Changing a nanobody against a putative pterin-4-alpha-carbinolamine dehydratase

The target is a putative pterin-4-alpha-carbinolamine dehydratase from Gammaproteobacteria.

Target sequence: MNMPTLQLTAEQLAQALDTLNKTKGGWSLQDDKLSKQYKFSDFQHAFGFMTICALYCEKVNHHPEWSNVYNRVNVQLTTHDAAGISDKDVALAQQMDDIFTMLAH

Starting nanobody and first baseline, numbered sequentially: AVQLQASGGGFVQPGGSLRLSCAASGFTVSDYSMGWFRQAPGKEREFVSYIFSIADITYYADSVKGRFTISRDNSKNTVYLQMNSLRAEDTATYYCAKEKERYQGGTSEDDFYWGQGTQVTVSS

The two are predicted to dock like this:
């Protein structure tokens, strides 16, 4: 059986943003997508971050729209099946923040 | 090891109420999305309710919306399903489930680990 993938309501999205931003912060809405830029000390850390995140993305079958220039990673999250932002986007955002925190050591 | 112990089922008349409990061990319930699913004899397992790991956002199947409430008590590592205004069609085995990945957002039953079920029977 499958659960439907549903777009978050405006209230749910606001609650999710508040929760995501309690720790590292930096999540916002840009172009109707959940967006954040990560900055690292060098390319190796930025690419390592993306590599670790990619393993998780494949495990959960949900992937960001993202790019990397040197030590920066730009991330935008959306769910096409939901025609907007869903709990999958919020889950991936939190996992990416957790991975970022782990690598900051 | 992950363990999910569902309880609180039983016999109830139409219009009655039951509260199901799912005591978890081997993981922290607040770190994972949790759900309730049900299966009537001869039918496929169906989604009932789901509580998302972030911001406690809740979801309900249309058939139970307004009658059932999912919640969790992190201090007891337990998830609940409050079932009100029960109908004969709610008769089923109810299963508590834990999403496999932390912060995943569940979309299919392959995304969940399942506990043993508890029987709910709604009859006059």
């Amino acid at each position: 059986m499958n659960m439907p993938t549903l777009q978050l309501t405006a209230e749910q999205l606001a609650q999710a943003l508040d929760t995501l931003n309690k720790t590292k912060g930096g999540w916002s809405l840009q172009d109707d997508k959940l967006s954040k830029q990560y900055k690292f000390s060098d390319f190796q850390h930025a690419f390592g971050f993306m590599t670790i995140c990619a393993l998780y993305c494949e495990k959960v079958n949900h992937h960001p729209e993202w790019s990397n220039v040197y030590n920066r990673v730009n991330v935008q999250l959306t769910t096409h099946d939901a025609a907007g932002i869903s709990d999958k986007d919020v889950a991936l955002a939190q996992q990416m923040d957790d991975i970022f925190t782990m690598l900051a050591h | 090891a992950v363990q999910l112990q569902a309880s609180g089922g039983g016999f109830v008349q139409p219009g009655g109420s039951l509260r199901l409990s799912c005591a978890a061990s081997g993981f922290t319930v607040s770190d994972y999305s949790m759900g309730w699913f049900r299966q009537a004899p001869g039918k496929e397992r169906e989604f009932v309710s789901y509580i998302f790991s972030i911001a406690d956002i809740t979801y309900y199947a249309d058939s139970v919306k307004g009658r059932f409430t999912i919640s969790r008590d992190n201090s007891k590592n337990t998830v609940y399903l409050q079932m009100n205004s029960l109908r004969a069609e709610d008769t089923a085995t109810y299963y508590c489930a834990k999403e496999k990945e932390r912060y995943q957002g569940g979309t299919s039953e392959d995304d969940f680990y399942w506990g043993q079920g508890t029987q709910v029977t709604v009859s006059s």

Every structure and outcome here is a computed prediction, and none comes from measurement.

The binder's Ile54, in CDR2, rests against the target's Thr19, Val90 and Gln94, while Glu101, in CDR3, touches target Val60 and forms a salt bridge with Lys59. True or false: with I54L and E101G, predicted binding falls below the baseline's? True, and the baseline stays. The variant cannot be placed reliably on the target. Losing the salt bridge and reshaping a packed side chain could each be responsible.

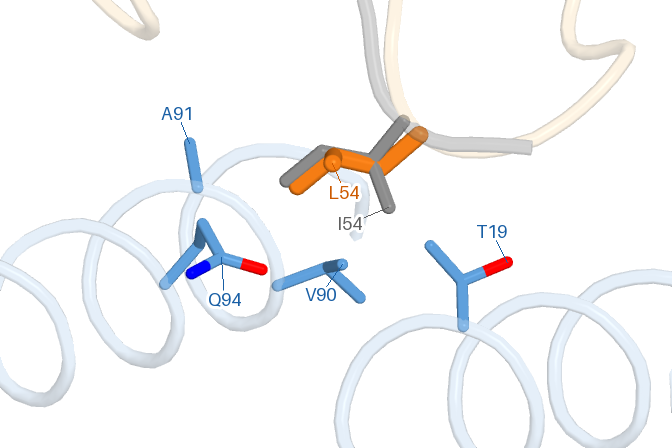
I54L beside target Thr19, Val90 and Gln94, with the old side chain gray, the new one orange and target residues blue. These views use one predicted model apiece and draw its polar contacts as dashes; a bond that most other predictions lack is treated as absent in the text.

The binder's Thr107, in CDR3, makes a backbone-to-backbone hydrogen bond with target Met3 and leans on Lys88. How does T107S rate for predicted binding? Neutral, most likely, so it is not kept. Serine only grazes target Met3, which suggests that threonine's contacts add little here.

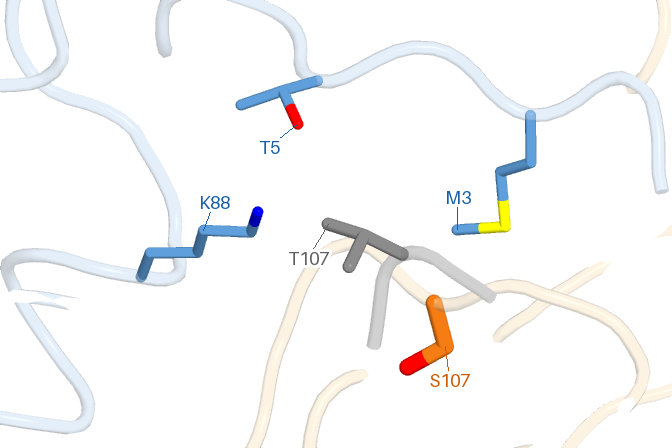
T107S with target Met3, Thr5 and Lys88.

In the binder's CDR2, Phe52 lies against target Asp87, Val90 and Ala91, and Ile57 against target Leu8 and Gln12. What is the verdict on F52Y with I57Y? Strongly detrimental in the prediction, and both are dropped. No dependable complex emerges. An extra hydroxyl at 52 or a bulky ring at 57 may fit poorly against these partly nonpolar patches.

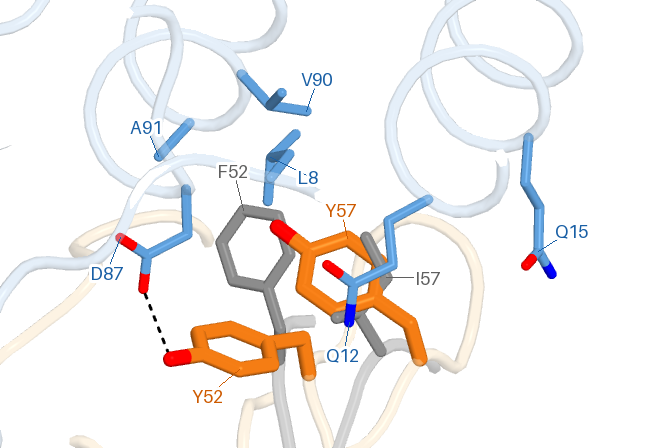
F52Y and I57Y with target Leu8, Gln12, Asp87, Val90 and Ala91.

The binder's Gly105, in CDR3, only brushes target Asp87, Lys88 and Ala91. Does the G105S variant lose or gain affinity? It gains predicted affinity and becomes the baseline. Serine hydrogen-bonds to target Asp87, a plausible benefit in this setting because a hydroxyl pairs well with a carboxylate. Binder Tyr103 also reaches target Asp98 and binder Thr107 settles against Met3, although contact with target Val60 through Glu101 and a backbone bond to target Met1 are lost.

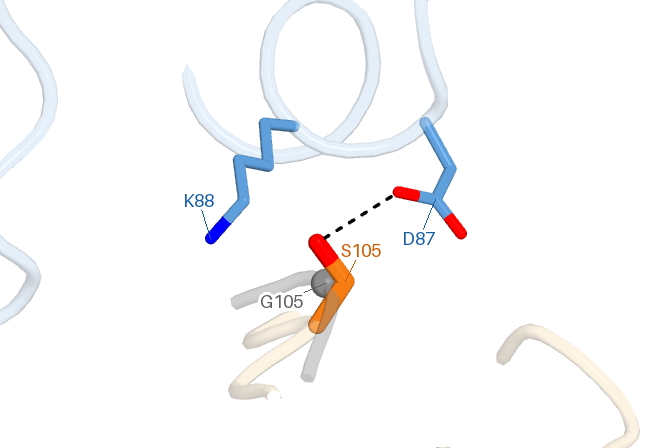
G105S with target Asp87 and Lys88.

With the binder's Ser105 now bonded to target Asp87, does S105W improve recognition of the target? No, predicted recognition worsens sharply, and serine stays. The binding arrangement becomes uncertain, probably because an indole is too large for this spot in the loop.

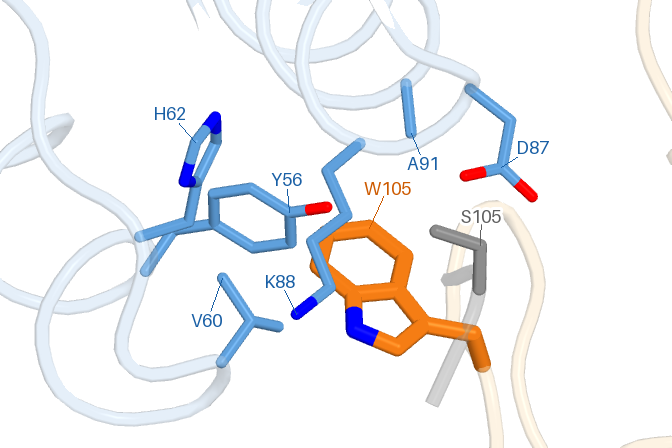
S105W among target Tyr56, Val60, His62, Asp87, Lys88 and Ala91.

The binder's Ile54 sits on target Thr19, Val90 and Gln94, and its CDR3 Gly106 scarcely meets target Met3. True or false: with I54M and G106W, the binder is predicted to bind at least as well as the baseline? False; it is expected to bind far less well, and neither is kept. Met54 retains its partners and adds target Leu20 and a backbone hydrogen bond to Thr19, while Trp106 lies on target Met3. However, binder Tyr103 loses target Gln95 and Asp98. Disturbing CDR3 may outweigh the new contacts, though neither change can be singled out.

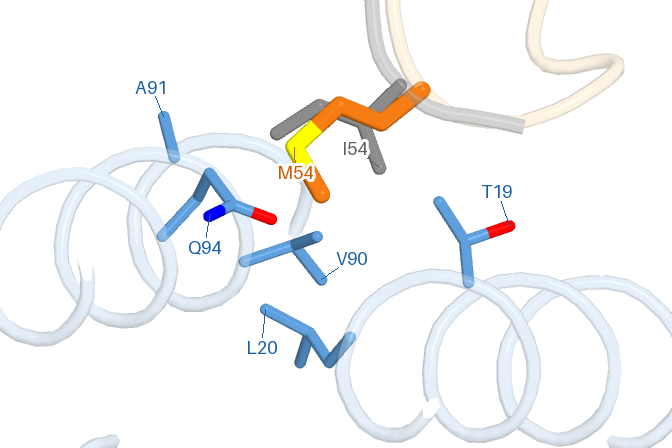
I54M with target Thr19, Leu20, Val90 and Gln94.

The binder's Tyr59, in CDR2, touches target Leu6 and hydrogen-bonds to Asp87, while Gln104, in CDR3, touches target Val60. How do Y59W and Q104G rate for predicted binding? Highly beneficial, most likely, and both enter the baseline. Trp59 spans target Leu6, Leu8 and Asp87 and hydrogen-bonds to the backbone of Gln7, whereas Gly104 just skims target Tyr56. The binder's framework Arg45 and Phe47 gain backbone bonds with target Asn2. The broad indole may suit the leucines, and glycine may let CDR3 relax, but the credit belongs to the pair.

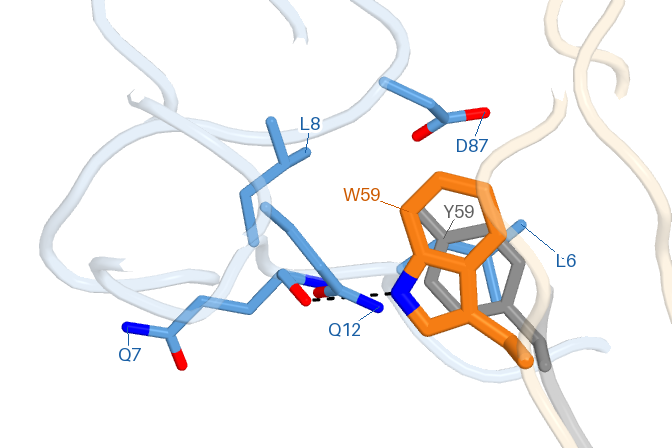
Y59W with target Leu6, Gln7, Leu8 and Asp87.

The binder's Gly106 still hardly reaches target Met3. Verdict on G106A? Detrimental to predicted binding, so glycine stays. Alanine makes only glancing contact with target Met3 and Lys88, and the framework bonds to target Asn2 vanish. Even a methyl group here may shift how the target's N-terminus lies against the binder.

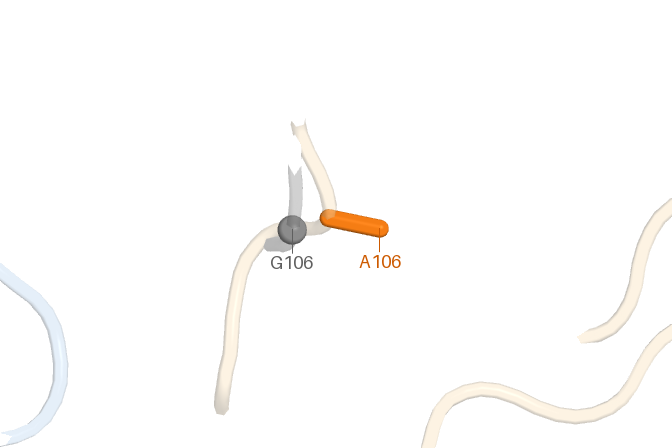
G106A, with no target residue near enough to draw.

The binder's Tyr50, in CDR2, meets target Met3 and Leu6, and Phe112, in CDR3, meets target Met1. Could you say whether Y50I with F112Y loses or gains affinity? It loses a great deal of predicted affinity and is discarded. With no trustworthy structure, the cause is a guess: isoleucine may fail to cover what the ring did, or the new hydroxyl may sit badly by methionine.

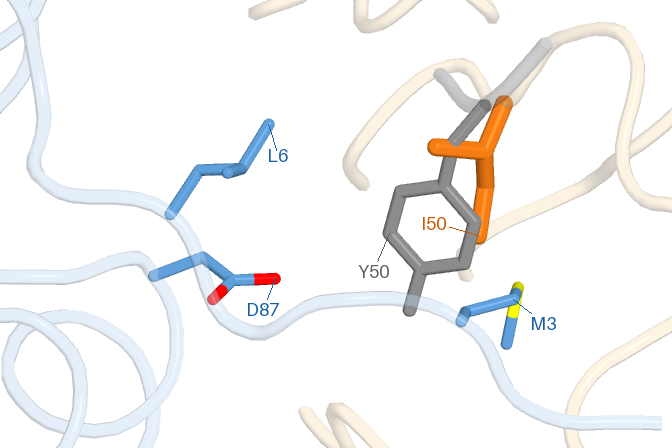
Y50I with target Met3, Leu6 and Asp87.

The binder's Thr58, in CDR2, hydrogen-bonds through its backbone to target Gln12. Does T58V confer better recognition? No; predicted recognition is about the same, and the baseline stands. Valine keeps that bond, as makes sense for a contact that does not use the side chain.

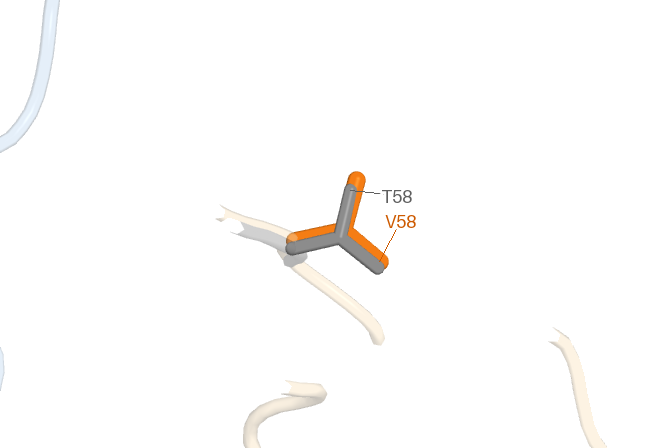
T58V, with no target residue close enough to show.

The binder's Tyr103, in CDR3, lies along target Ala91, Gln94, Gln95 and Asp98, hydrogen-bonding to Asp98 and, through its backbone, to target Tyr56. True or false: with Y103M, predicted binding no longer matches the baseline's? True, it is expected to be weaker, and tyrosine stays. Methionine only brushes target Tyr56, Ala91 and Gln95. A thin, flexible chain apparently replaces neither the ring's surface nor its hydroxyl.

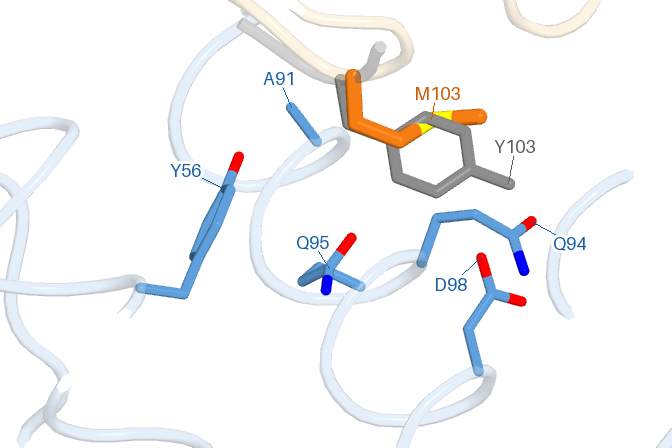
Y103M with target Tyr56, Ala91, Gln94, Gln95 and Asp98.

The binder's Ile57 now rests on target Gln12 and Ala16, while its Thr107 lightly touches target Met1, Met3 and Lys88. How would you rate I57N with T107F? Most likely very harmful to predicted binding, and both are set aside. The complex is too uncertain for contacts to be read. Asparagine may sacrifice nonpolar packing, or phenylalanine may crowd the target's N-terminus.

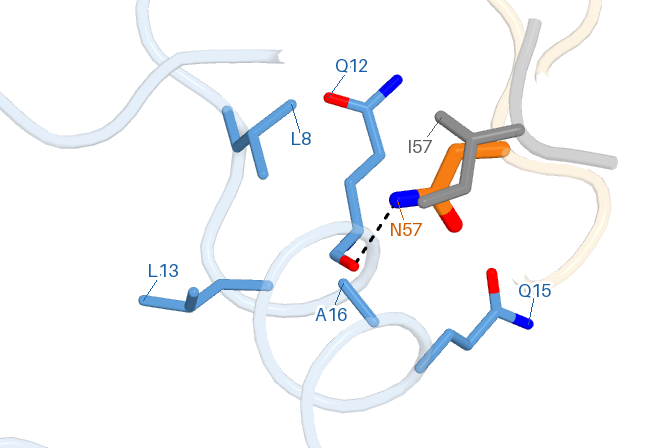
I57N with target Leu8, Gln12, Gln15 and Ala16.

The binder's Asp110, in CDR3, has no lasting contact with the target. Verdict on D110E? Neutral in the prediction, and it is not adopted. Glutamate finds no regular partner either, so the same charge on a longer chain probably matters little.

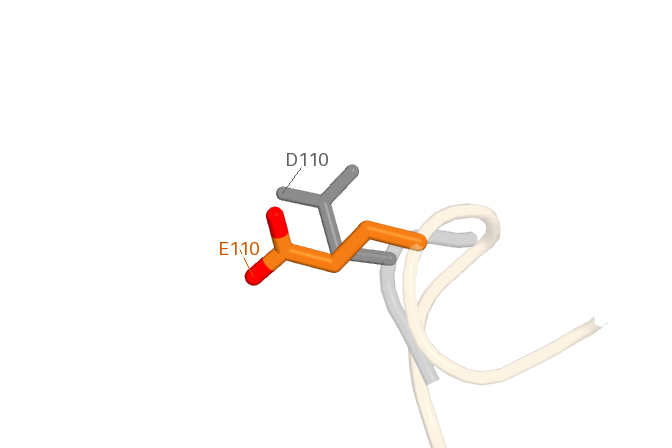
D110E, with no target residue within drawing range.

The binder's Ser105 now rests against target Lys88 and bonds to it through the backbone, while binder Thr107 skims target Met1, Met3 and Lys88. Does S105A with T107S lose or gain affinity? Neither, by prediction, and the baseline holds. Ala105 keeps the bond and touches target Asp87 and Lys88, while Ser107 stays as loosely engaged as threonine. The hydroxyl at 105, no longer bonded to Asp87 in this baseline, seems dispensable.

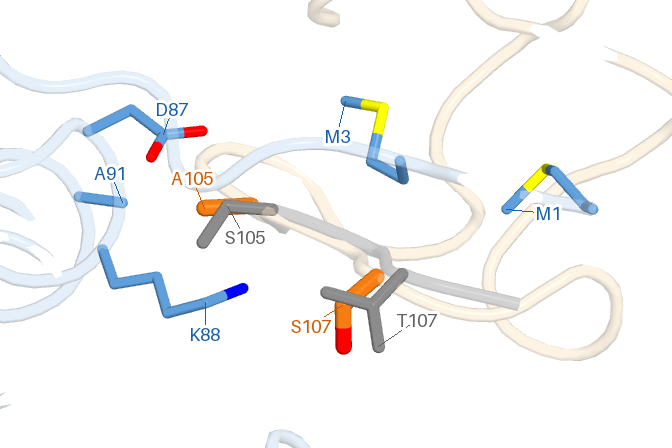
S105A and T107S with target Met1, Met3, Asp87 and Lys88.

The binder's Tyr103 covers the target helix from Ala91 to Asp98 and hydrogen-bonds to that aspartate. Does Y103R improve recognition? No, predicted recognition worsens, and the change is dropped. Arginine forms a salt bridge with target Asp98 and keeps Tyr56, Gln94 and Gln95, but loses Ala91. The charge pair apparently cannot make up for the ring's fit.

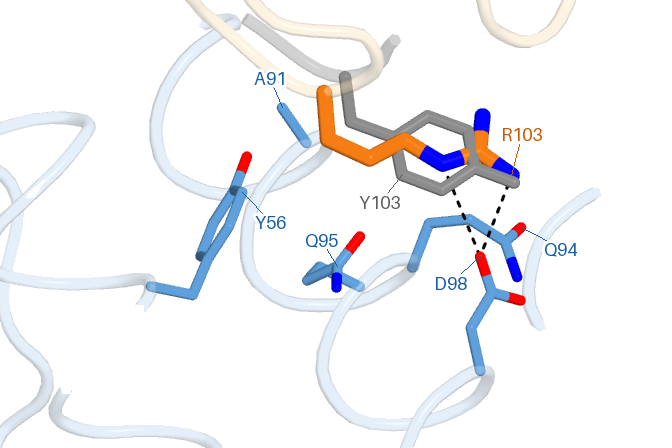
Y103R with target Tyr56, Ala91, Gln94, Gln95 and Asp98.

The binder's Tyr103 therefore still has those helix contacts. True or false: with Y103K, the binder is expected to hold the target at least as well as the baseline? False; predicted binding is weaker, and tyrosine remains. Lysine lies against target Gln94 alone, and the framework bonds to target Asn2 disappear. Together with methionine and arginine, this suggests that the helix prefers a ring to a flexible chain.

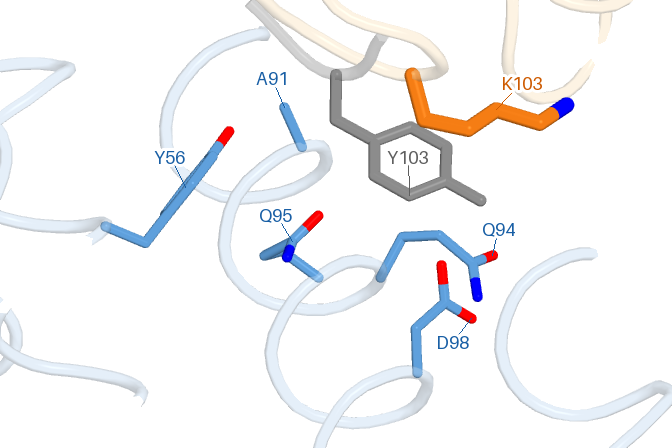
Y103K with target Tyr56, Ala91, Gln94, Gln95 and Asp98.

The binder's Ser105 touches target Lys88 and bonds to it through the backbone, and binder Thr107 grazes target Met1, Met3 and Lys88. How do S105G and T107S rate for predicted binding? Beneficial, most likely, and this variant becomes the baseline. Gly105 keeps the backbone bond, and Ser107 gains its own hydrogen bond to Lys88. Binder Trp59 and Glu101 add packing with target Gln7 and Val60 respectively, while binder Tyr103 loses its bond to target Tyr56. Since T107S is neutral in the earlier variants, glycine may free the loop to bring serine to the lysine, but neither change is tested alone on this baseline.

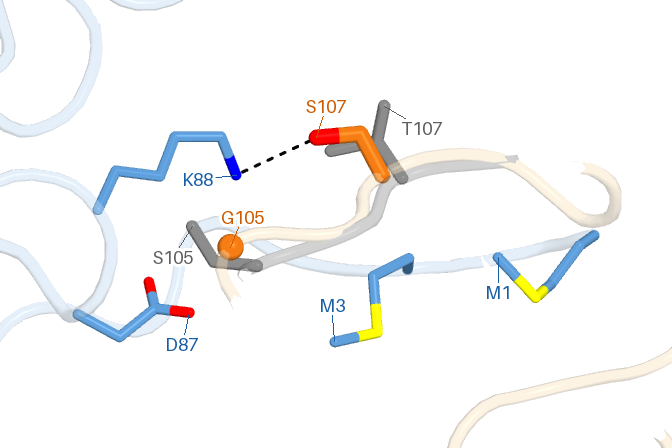
S105G and T107S with target Met1, Met3, Asp87 and Lys88.

In the binder's CDR2, Ala55 touches target Gln15, and Trp59 covers target Leu6, Gln7, Leu8 and Asp87, bonding to the Gln7 backbone. Verdict on A55S with W59Y? Strongly detrimental to predicted binding, and neither is kept. Ser55 adds a backbone hydrogen bond to target Gln15, but Tyr59 retains only target Asp87, and binder Phe47 and Tyr50 lose target Leu6. Removing the indole is a plausible cause, though A55S may contribute.

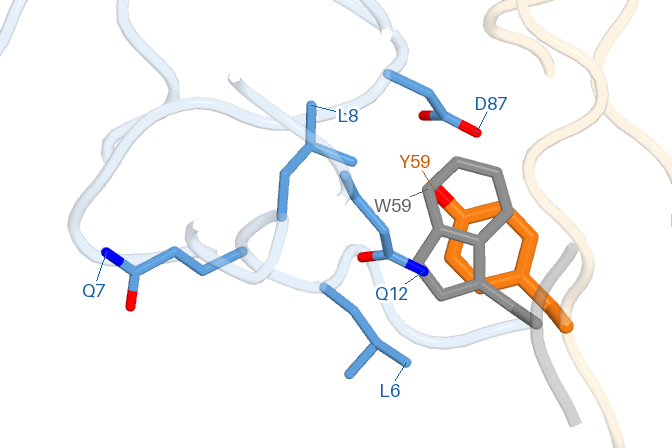
W59Y with target Leu6, Gln7, Leu8 and Asp87.

The best design overall carries Y59W, Q104G and T107S, with position 105 back at glycine, and is predicted to bind far better than the start.

Final sequence: AVQLQASGGGFVQPGGSLRLSCAASGFTVSDYSMGWFRQAPGKEREFVSYIFSIADITWYADSVKGRFTISRDNSKNTVYLQMNSLRAEDTATYYCAKEKERYGGGSSEDDFYWGQGTQVTVSS

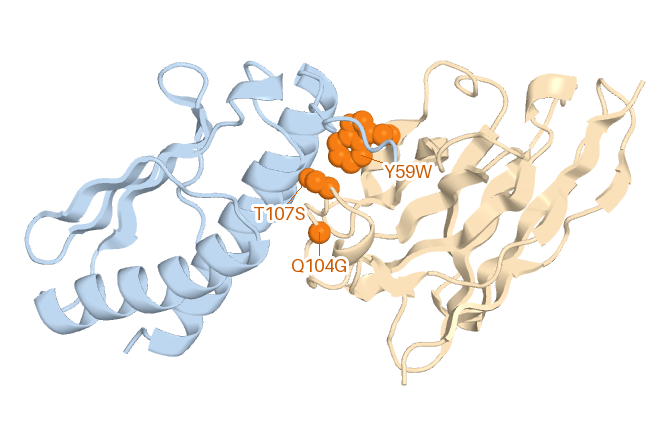
The whole final complex, with the target pale blue, the binder pale orange and side chains that differ from the start as orange spheres.

What does this target want from a binder? The predictions favor an aromatic surface for its N-terminal stretch from Met1 to Leu8, supplied by binder Phe37, Phe47, Tyr50, Trp59 and Phe112, with backbone pairing to target Asn2. Tryptophan at 59 is favored over tyrosine in both comparisons, each involving a second change. Against the target's helices, they favor binder Tyr103, whose ring packs and whose hydroxyl can reach target Asp98. They also support keeping the binder's nonpolar Phe52, Ile54 and Ile57, and Glu101 opposite target Lys59, though that evidence comes from paired changes.

Across binder positions 104 to 107, the predictions favor small residues, best of all three glycines and a serine that bonds to target Lys88. They disfavor tryptophan at 105, even alanine at 106, and flexible chains at 103, including one that forms a salt bridge. Conservative changes at 58 and 110 make little predicted difference.